# Designing a minibinder against a MarR family regulator

The target is a MarR family transcriptional regulator from Gemella.

Target sequence: MKVEEFSDLLYNLKIIDQQLTYLFENEIGVSLTRYQILMYLRKNSACIQRKLCDVLQIDGAAITRHLKILEQGGYIKRCRNEQNNREMNVEITEYAKVKIDNCEKEYDLKNILNSEFTHDDLKNLVSLLNKFKKI

Starting binder sequence: MKKKRAFDSPMGQFSDEWFELLYRLRQVLANNHVPGYEERAEAIIRQMLAVAERDGVDLATFRDAMDEADSDDDLAYRVVMRIADRAIGERQ

Predicted starting complex, target first:
């Protein structure tokens, strides 16, 4: 792969990231990062707060702000771990599970993308992106 | 234009115009090495407040939405909230 080709790829990813994040947040009405937190918790039910920092690759101050907003909205509960008070346990609520499940049923975001972009294209793109993560 | 959105959150209360301004704000903050970026960010945030006021969204809801729409970058977040709080304060 030539340097120019990789540079072009990275620049296009930067532009697409900004555009797709805008479309997602405008359509769904919640930040992409907070939706990702909820998706992780939906799959895992609970975790320590530090795990979310690692999974989402964001710093502790940012994750704390996101979790406070989610807690205020009734989407999660937080508590100090009684054996290690430097750890925060984070648990998804039943309210959040219902909201997520309804959102996944009611929305097909393919409709806000380019009409030539198919569901198979999305699956293929996600597969290719995951190859980068496994390097 | 008013949209029905999946989540009940302060951020979900706003029009497409507000989200377009948020997108522009994030582009300005991503270029924080360019002189005058804070002044440009302030101009956009004041436009976002004006849109909120036009649409009848109260100041507390606007502040909560700016907090909710925060950057994953703590420095950018602090700049945004300082400007937003100042603009809100001028209307009270």
């Amino acid at each position: 792969m030539k340097v120019e080709e990789f540079s072009d790829l990275l620049y296009n990813l930067k532009i697409i990231d900004q555009q797709l994040t805008y479309l997602f947040e405008n359509e769904i009405g919640v930040s992409l990062t907070r939706y990702q937190i909820l998706m992780y918790l939906r799959k895992n039910s609970a975790c320590i707060q530090r795990k979310l920092c690692d999974v989402l690759q964001i710093d502790g101050a940012a994750i704390t702000r996101h979790l406070k907003i989610l807690e205020q909205g009734g989407y999660i509960k937080r508590c100090r771990n009684e054996q290690n008070n430097r750890e925060m346990n984070v648990e998804i609520t039943e309210y959040a599970k219902v909201k997520i499940d309804n959102c996944e049923k009611e929305y097909d975001l393919k409709n806000i993308l380019n009409s030539e972009f198919t569901h198979d294209d999305l699956k293929n793109l996600v597969s290719l992106l995951n190859k980068f993560k496994k390097i | 234009m008013k949209k029905k959105r999946a989540f009940d959150s302060p951020m979900g209360q706003f029009s497409d115009e507000w989200f377009e301004l948020l997108y522009r704000l994030r582009q300005v903050l991503a270029n924080n090495h360019v002189p005058g970026y804070e002044e440009r960010a302030e101009a956009i945030i004041r436009q976002m407040l004006a849109v909120a006021e036009r649409d009848g969204v109260d100041l507390a809801t606007f502040r909560d939405a700016m907090d909710e729409a925060d950057s994953d970058d703590d420095l950018a977040y602090r700049v945004v909230m300082r400007i937003a709080d100042r603009a809100i304060g001028e209307r009270q």

All structures and outcomes here are computed predictions, unconfirmed by experiment.

## Step 1

Problem: Is changing the binder's glycine 12 to alanine expected to increase its affinity for the target?

Solution: Yes, an increase is expected. In this loop, glycine only grazes target Gly29, whereas alanine rests against it, so the added methyl group probably improves the fit. Although binder Asp72 stops packing against target Thr33, this variant becomes the baseline, the design on which further substitutions are made.

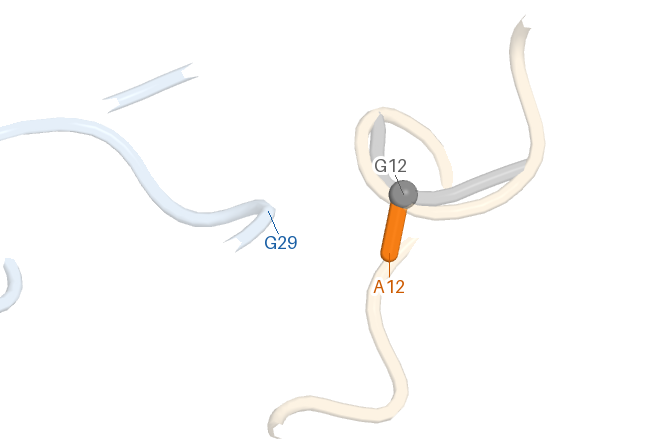
Glycine 12 to alanine beside target Gly29, with the old residue gray, the new one orange and the target blue. Only one of the repeated predictions is pictured each time, with dashes for its possible hydrogen bonds; the text goes by what most predictions agree on, which may be fewer bonds.

## Step 2

Problem: Categorise methionine 11 to lysine: is it predicted to be affinity-enhancing, affinity-reducing or affinity-neutral?

Solution: Strongly affinity-reducing, by prediction. The loop methionine lies against target Glu25 and Val30, but with lysine the binder cannot be placed reliably. A charged tip may be poorly tolerated where a nonpolar chain packed. Methionine stays.

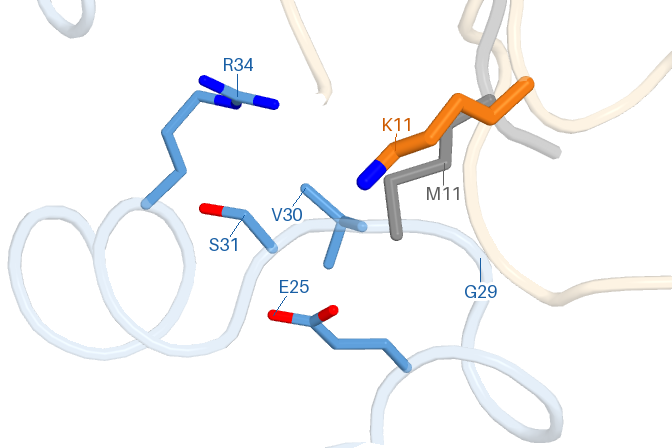
Methionine 11 to lysine near target Glu25, Val30 and Ser31.

## Step 3

Problem: Is glutamate 20 to methionine likely to strengthen binding?

Solution: No, it is predicted to be neutral. Methionine, in the binder's first helix, packs against target Tyr22, which glutamate only brushes, and binder Asp72 regains its packing with target Thr33. The extra contact brings no evident benefit, so the baseline stands.

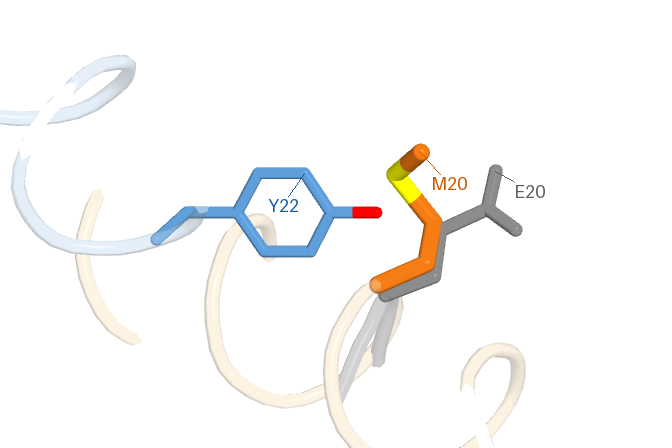
Glutamate 20 to methionine beside target Tyr22.

## Step 4

Problem: Is the variant with arginine 26 to histidine, glutamate 68 to tyrosine and aspartate 72 to tryptophan a stronger predicted binder than the baseline?

Solution: No, it is predicted to be far weaker and is dropped. In the baseline, Arg26 in the first helix forms a salt bridge with target Glu25, Glu68 in the third contacts target Arg34 and Ile69, and loop residue Asp72 hydrogen-bonds to target Thr33 and His66. Replacing these charged side chains with rings leaves no dependable complex, and no single substitution can be blamed.

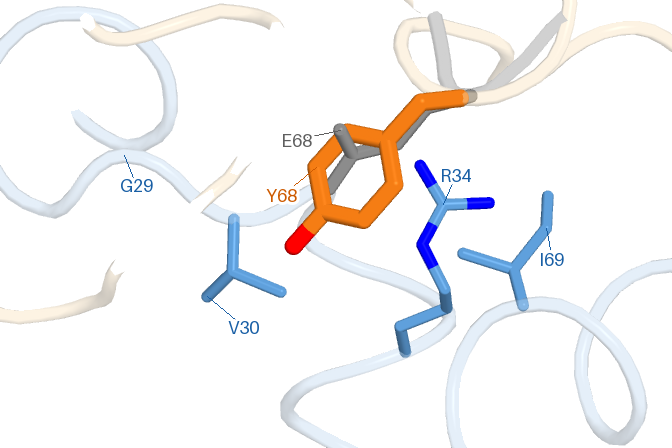
Glutamate 68 to tyrosine near target Arg34 and Ile69.

## Step 5

Problem: How would you describe the predicted impact of lysine 4 to methionine on binding?

Solution: Negligible, most likely. The loop lysine hardly reaches target Tyr107, while methionine hydrogen-bonds to it through the backbone, which requires no particular side chain. Binder Asp72 again packs against target Thr33. Lysine is retained.

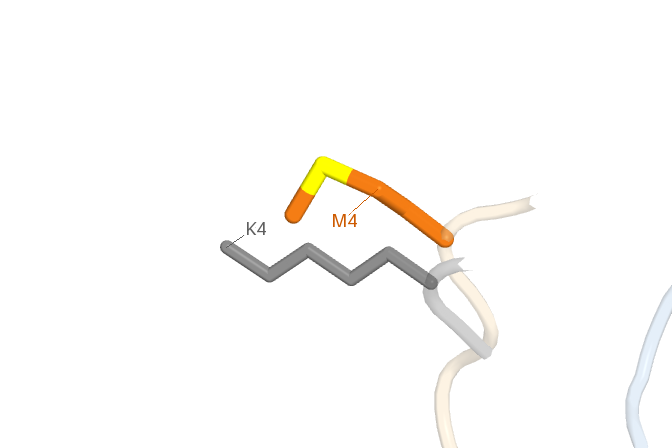
Lysine 4 to methionine, with no target residue close enough to be drawn.

## Step 6

Problem: Is phenylalanine 7 to arginine expected to increase affinity?

Solution: No; a large decrease is expected. This loop phenylalanine nestles among target Ile28, Val30, Tyr35, Leu38, Tyr75 and Cys103. Arginine yields no trustworthy binding arrangement, probably because burying a charge in this hydrophobic pocket is costly. Phenylalanine stays.

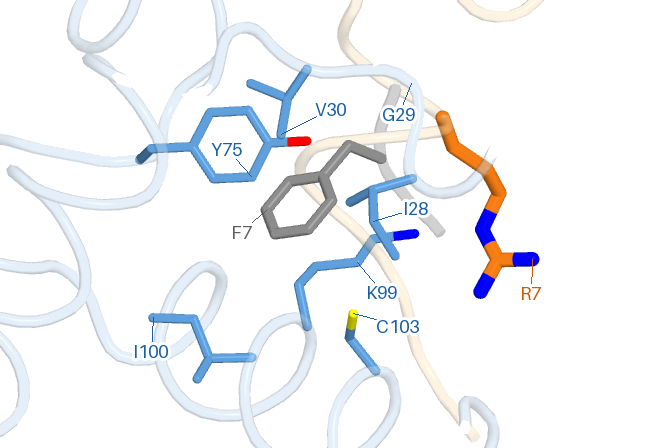
Phenylalanine 7 to arginine, laid onto the baseline's pose among target Ile28, Val30, Tyr75 and Cys103.

## Step 7

Problem: Categorise the predicted effect of phenylalanine 19 to leucine: affinity-enhancing, affinity-reducing or affinity-neutral?

Solution: Affinity-reducing, as modelled, so the baseline stands. From the first helix, phenylalanine covers target Tyr22, Glu25 and Asn26. With leucine the binder's placement is uncertain, suggesting that this surface suits a broad, flat ring better than a smaller branched chain.

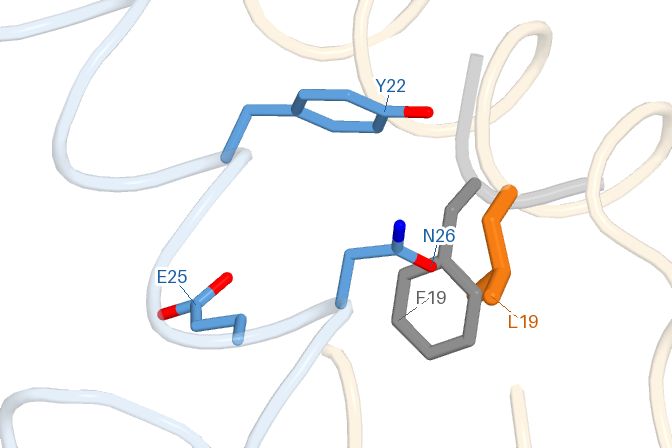
Phenylalanine 19 to leucine beside target Tyr22, Glu25 and Asn26.

## Step 8

Problem: Is arginine 5 to serine likely to strengthen binding?

Solution: No, it is predicted to weaken it. The loop arginine hydrogen-bonds to both the backbone and side chain of target Asn26 and lies along target Ile28 and Gly29. Serine, perhaps too short to do the same, gives no reliable complex and is not kept.

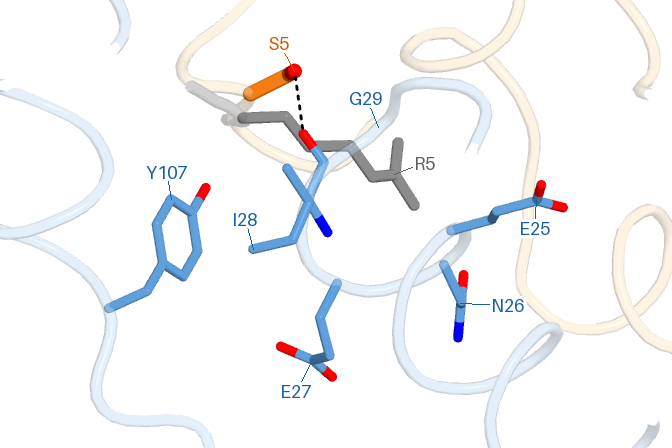
Arginine 5 to serine near target Asn26, Ile28 and Gly29.

## Step 9

Problem: Is the arginine 5 to leucine variant a stronger predicted binder than the baseline?

Solution: No, it is predicted to be far weaker, with no clear docking position. Leucine offers more bulk than serine, but its side chain cannot hydrogen-bond to target Asn26. Both results suggest that this position needs reach together with polarity, and arginine remains.

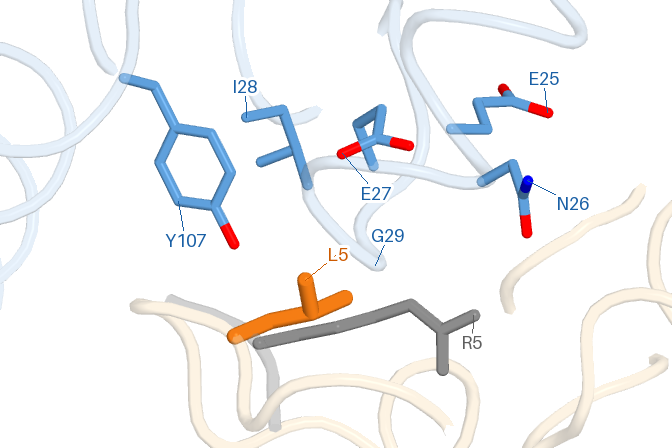
Arginine 5 to leucine near target Asn26, Ile28 and Gly29.

## Step 10

Problem: How would you describe the predicted impact of aspartate 67 to glutamate plus aspartate 74 to glutamate?

Solution: Positive, most likely, and both enter the baseline. In the third helix, residue 67 now skims target Arg34 as well as Ile69. In the fourth, residue 74 keeps its salt bridge with target Arg65 but approaches the like-charged target Asp59. Binder Asp72 recovers its packing against target Thr33. Longer acids may fit this arginine-bearing surface better, though neither is tested alone.

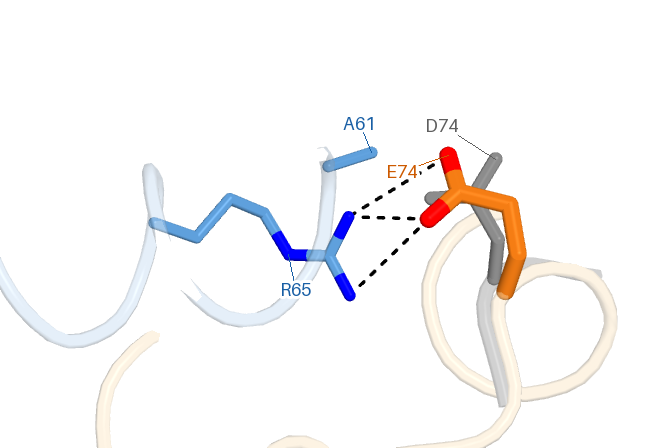
Aspartate 74 to glutamate near target Ala61 and Arg65.

## Step 11

Problem: Are phenylalanine 7 to tyrosine and arginine 26 to asparagine together expected to increase affinity?

Solution: No; a decrease is expected, and neither is kept. Tyrosine stays in the pocket but loses contact with target Leu38 and Lys99, and binder residues 6 and 7 lose their backbone hydrogen bonds to target Ile28. Asparagine gives up the salt bridge with target Glu25 and merely grazes target Gln18. Either substitution could be responsible.

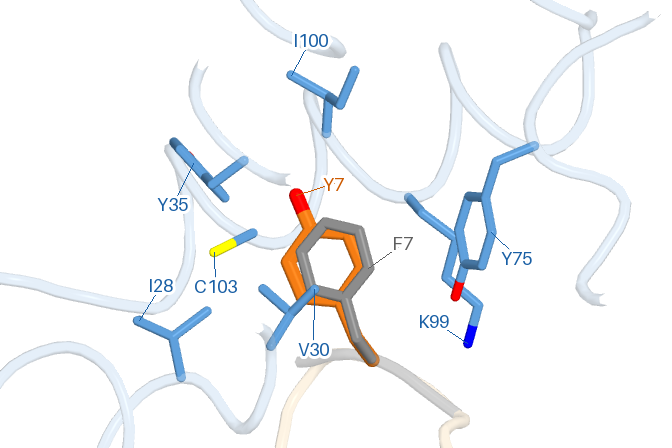
Phenylalanine 7 to tyrosine among target Ile28, Val30, Tyr35 and Tyr75.

## Step 12

Problem: Categorise arginine 5 to lysine with phenylalanine 7 to tyrosine: is the pair predicted to enhance, reduce or preserve affinity?

Solution: It is predicted to reduce affinity, so the baseline stands. Both new residues keep their predecessors' contacts, which therefore do not explain the result. Tyrosine also features in step 11, hinting that its hydroxyl suits the pocket poorly, but its effect is never isolated.

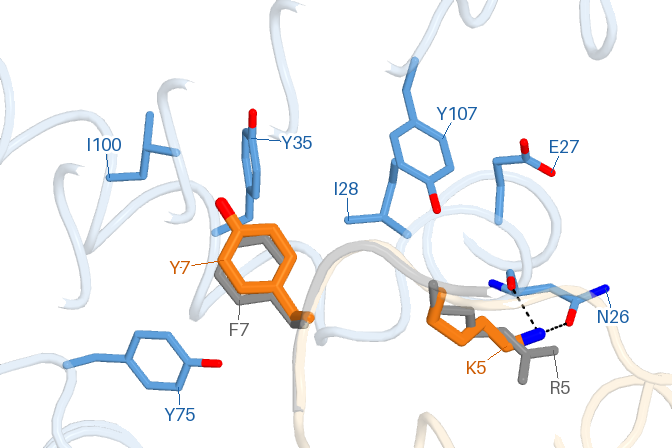
Phenylalanine 7 to tyrosine and arginine 5 to lysine near target Asn26, Ile28, Tyr35 and Tyr75.

## Step 13

Problem: Is aspartate 70 to glutamate likely to strengthen binding?

Solution: Yes, stronger binding is predicted, and it joins the baseline. Aspartate, in the third helix, forms salt bridges with target Arg34 and Arg65, yet glutamate makes no lasting target contact.

Elsewhere, binder Phe7 gains packing against target Ile100, while the backbones of binder Ala6 and Ala12 gain hydrogen bonds to target Lys99 and Gly29, respectively. Binder Lys3 loses its salt bridge with target Glu27, and binder Ala6 and Glu68 lose backbone hydrogen bonds to target Ile28 and Arg34. The benefit may come indirectly, from the interface resettling.

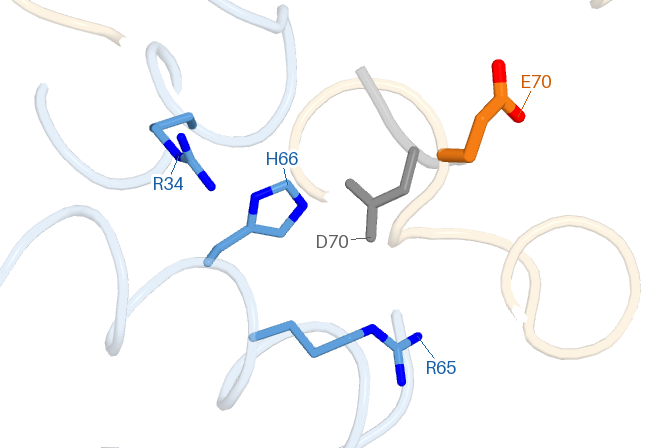
Aspartate 70 to glutamate near target Arg34, Arg65 and His66.

## Step 14

Problem: Is the glutamate 68 to methionine variant a stronger predicted binder than the baseline?

Solution: No, it is predicted to be far weaker. Binder Glu68 now forms a salt bridge with target Arg34 and hydrogen-bonds to the backbone of target Ser31. Methionine has similar length but no carboxylate, which may explain why no convincing complex emerges. Glutamate stays.

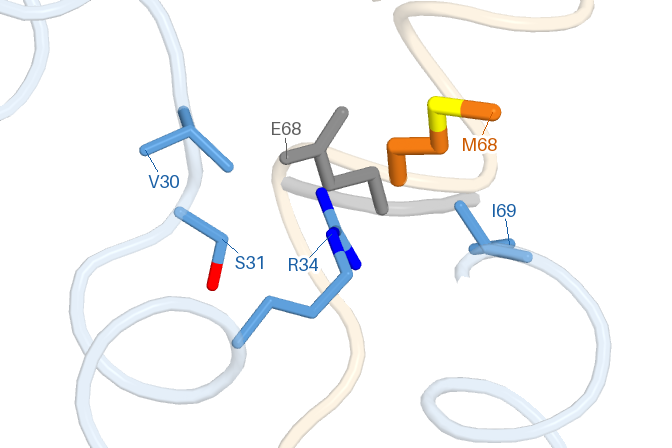
Glutamate 68 to methionine near target Ser31, Arg34 and Ile69.

## Step 15

Problem: How would you describe the predicted impact of combining arginine 5 to valine, proline 10 to methionine and tyrosine 77 to alanine?

Solution: Strongly negative, most likely, and none is kept. In the baseline, Arg5 bonds to target Asn26, loop residue Pro10 meets target Ile69, and Tyr77 in the fourth helix leans on target Arg65. The variant cannot be positioned reliably. Losing Arg5 is a plausible cause given steps 8 and 9, but the other substitutions may contribute.

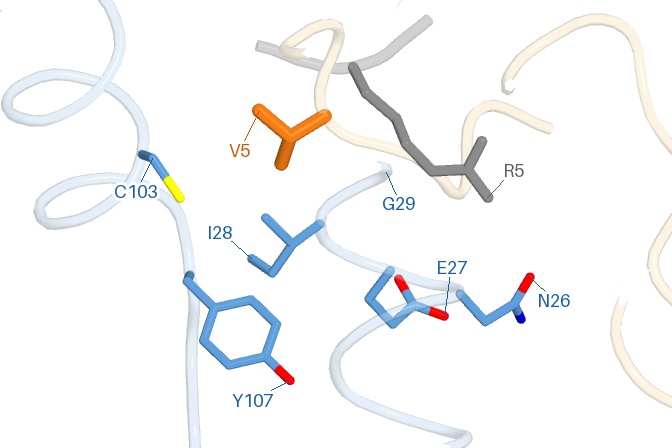
Arginine 5 to valine near target Asn26, Ile28 and Gly29.

## Step 16

Problem: Are alanine 12 to serine, aspartate 16 to threonine and alanine 76 to serine together expected to increase affinity?

Solution: Yes, an increase is expected, and all three enter the baseline. Ser12 preserves alanine's contacts with target Gly29, and residue 76, in the fourth helix, still has no stable target contact. In the first helix, Thr16 packs against and hydrogen-bonds to target Asn26, which aspartate scarcely reaches. Binder Lys3 also bonds to that asparagine's backbone and regains its salt bridge with target Glu27. Threonine is a plausible contributor, but is not tested alone.

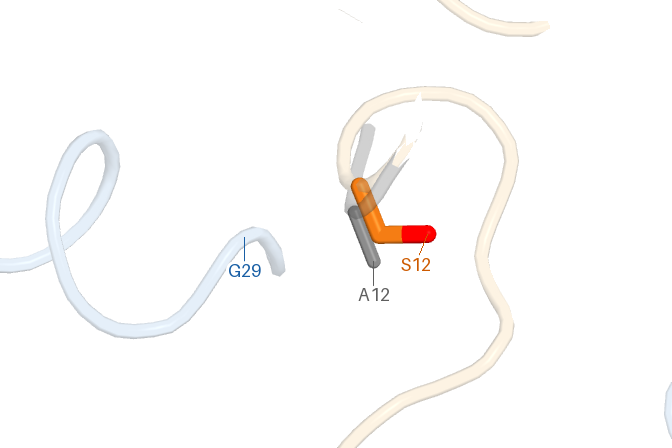
Alanine 12 to serine beside target Gly29.

## Step 17

Problem: Categorise arginine 5 to tyrosine, aspartate 8 to glutamate and aspartate 72 to asparagine together: are they predicted to enhance, reduce or preserve affinity?

Solution: They are predicted to reduce it, so these loop substitutions are dropped. Tyr5 bonds to the backbone of target Asn26 but no longer to its side chain, and it packs against target Glu27, which loses its salt bridge with binder Lys3. Binder Glu8 and Asn72 preserve the earlier hydrogen bonds, so suspicion falls on position 5, without proof.

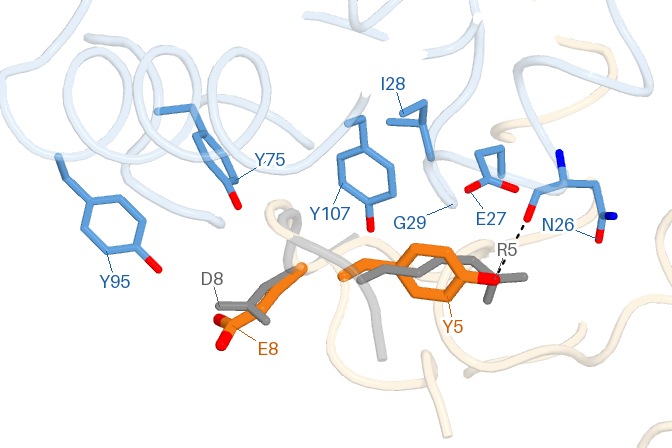
Arginine 5 to tyrosine and aspartate 8 to glutamate near target Asn26, Glu27, Tyr75 and Tyr95.

## Step 18

Problem: Is methionine 11 to leucine likely to strengthen binding?

Solution: No, it is predicted to weaken it greatly. Leucine contacts target Gly29 and Val30 instead of Glu25 and Ser31. Binder Pro10, Ser12 and Glu67 also lose their packing against target Ile69, Gly29 and Arg65, respectively. Taken with step 2, this suggests a need for a side chain both nonpolar and unbranched. Methionine stays.

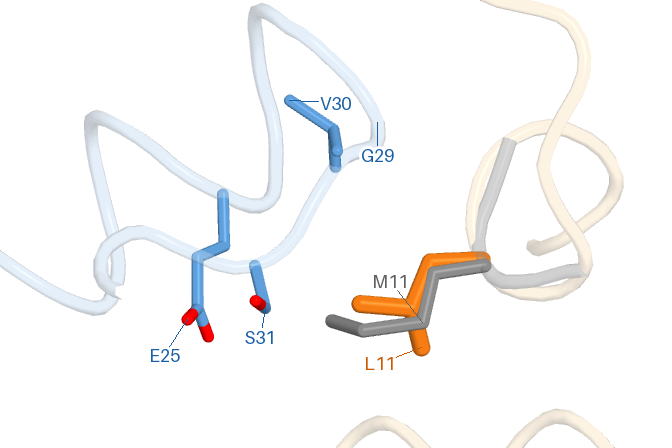
Methionine 11 to leucine near target Glu25, Gly29, Val30 and Ser31.

## Step 19

Problem: Is the variant with serine 12 to aspartate and arginine 26 to leucine a stronger predicted binder than the baseline?

Solution: No, it is predicted to be far weaker and is dropped. Aspartate loses serine's hold on target Gly29, and uncharged leucine cannot form the salt bridge with target Glu25. Binder Pro10 and Met11 lose packing against target Ile69 and Glu25, although binder Ala6 gains contacts with target Ile28 and Tyr107. The two substitutions' effects cannot be separated.

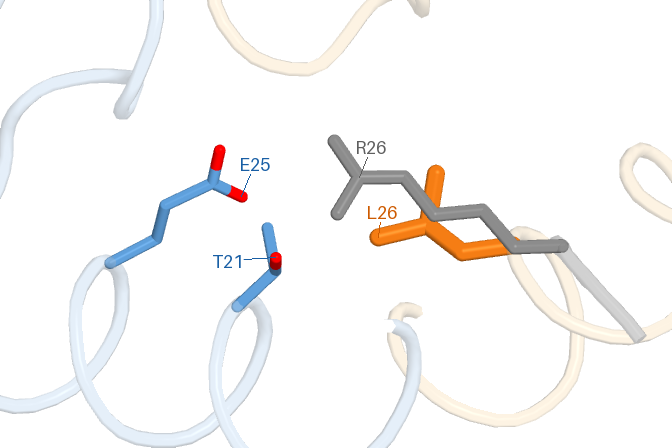
Arginine 26 to leucine near target Thr21 and Glu25.

## What this target wants from a binder

The best design is the baseline from step 16, predicted to bind far better than the start. Overall it carries glycine 12 to serine, aspartate 16 to threonine, alanine 76 to serine, and aspartates 67, 70 and 74 to glutamate.

Final binder sequence: MKKKRAFDSPMSQFSTEWFELLYRLRQVLANNHVPGYEERAEAIIRQMLAVAERDGVDLATFRDAMEEAESDDELSYRVVMRIADRAIGERQ

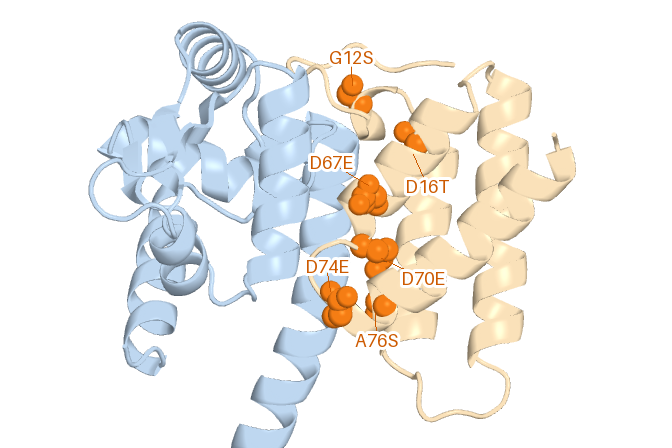
The final complex, with the target pale blue, the binder pale orange and side chains that differ from the start as orange spheres.

In the binder's opening loop, the predictions favor a long hydrogen-bonding arginine at position 5 for target Asn26, phenylalanine at 7 for the hydrophobic pocket, flexible methionine at 11, and a small alanine or serine at 12 against target Gly29. In the helices, they favor phenylalanine at 19 beside target Tyr22 and glutamate at 68 facing target Arg34. Glutamate is also preferred to aspartate at 70, apparently indirectly. Support for binder Thr16, Arg26, Glu67 and Glu74 comes only from combined substitutions.

The predictions disfavor positive charge at binder positions 7 and 11, short or nonpolar replacements at 5, and removal of the acid at 68. Even leucine, a seemingly mild replacement, fares poorly at 11 and 19, so shape appears to matter alongside hydrophobicity.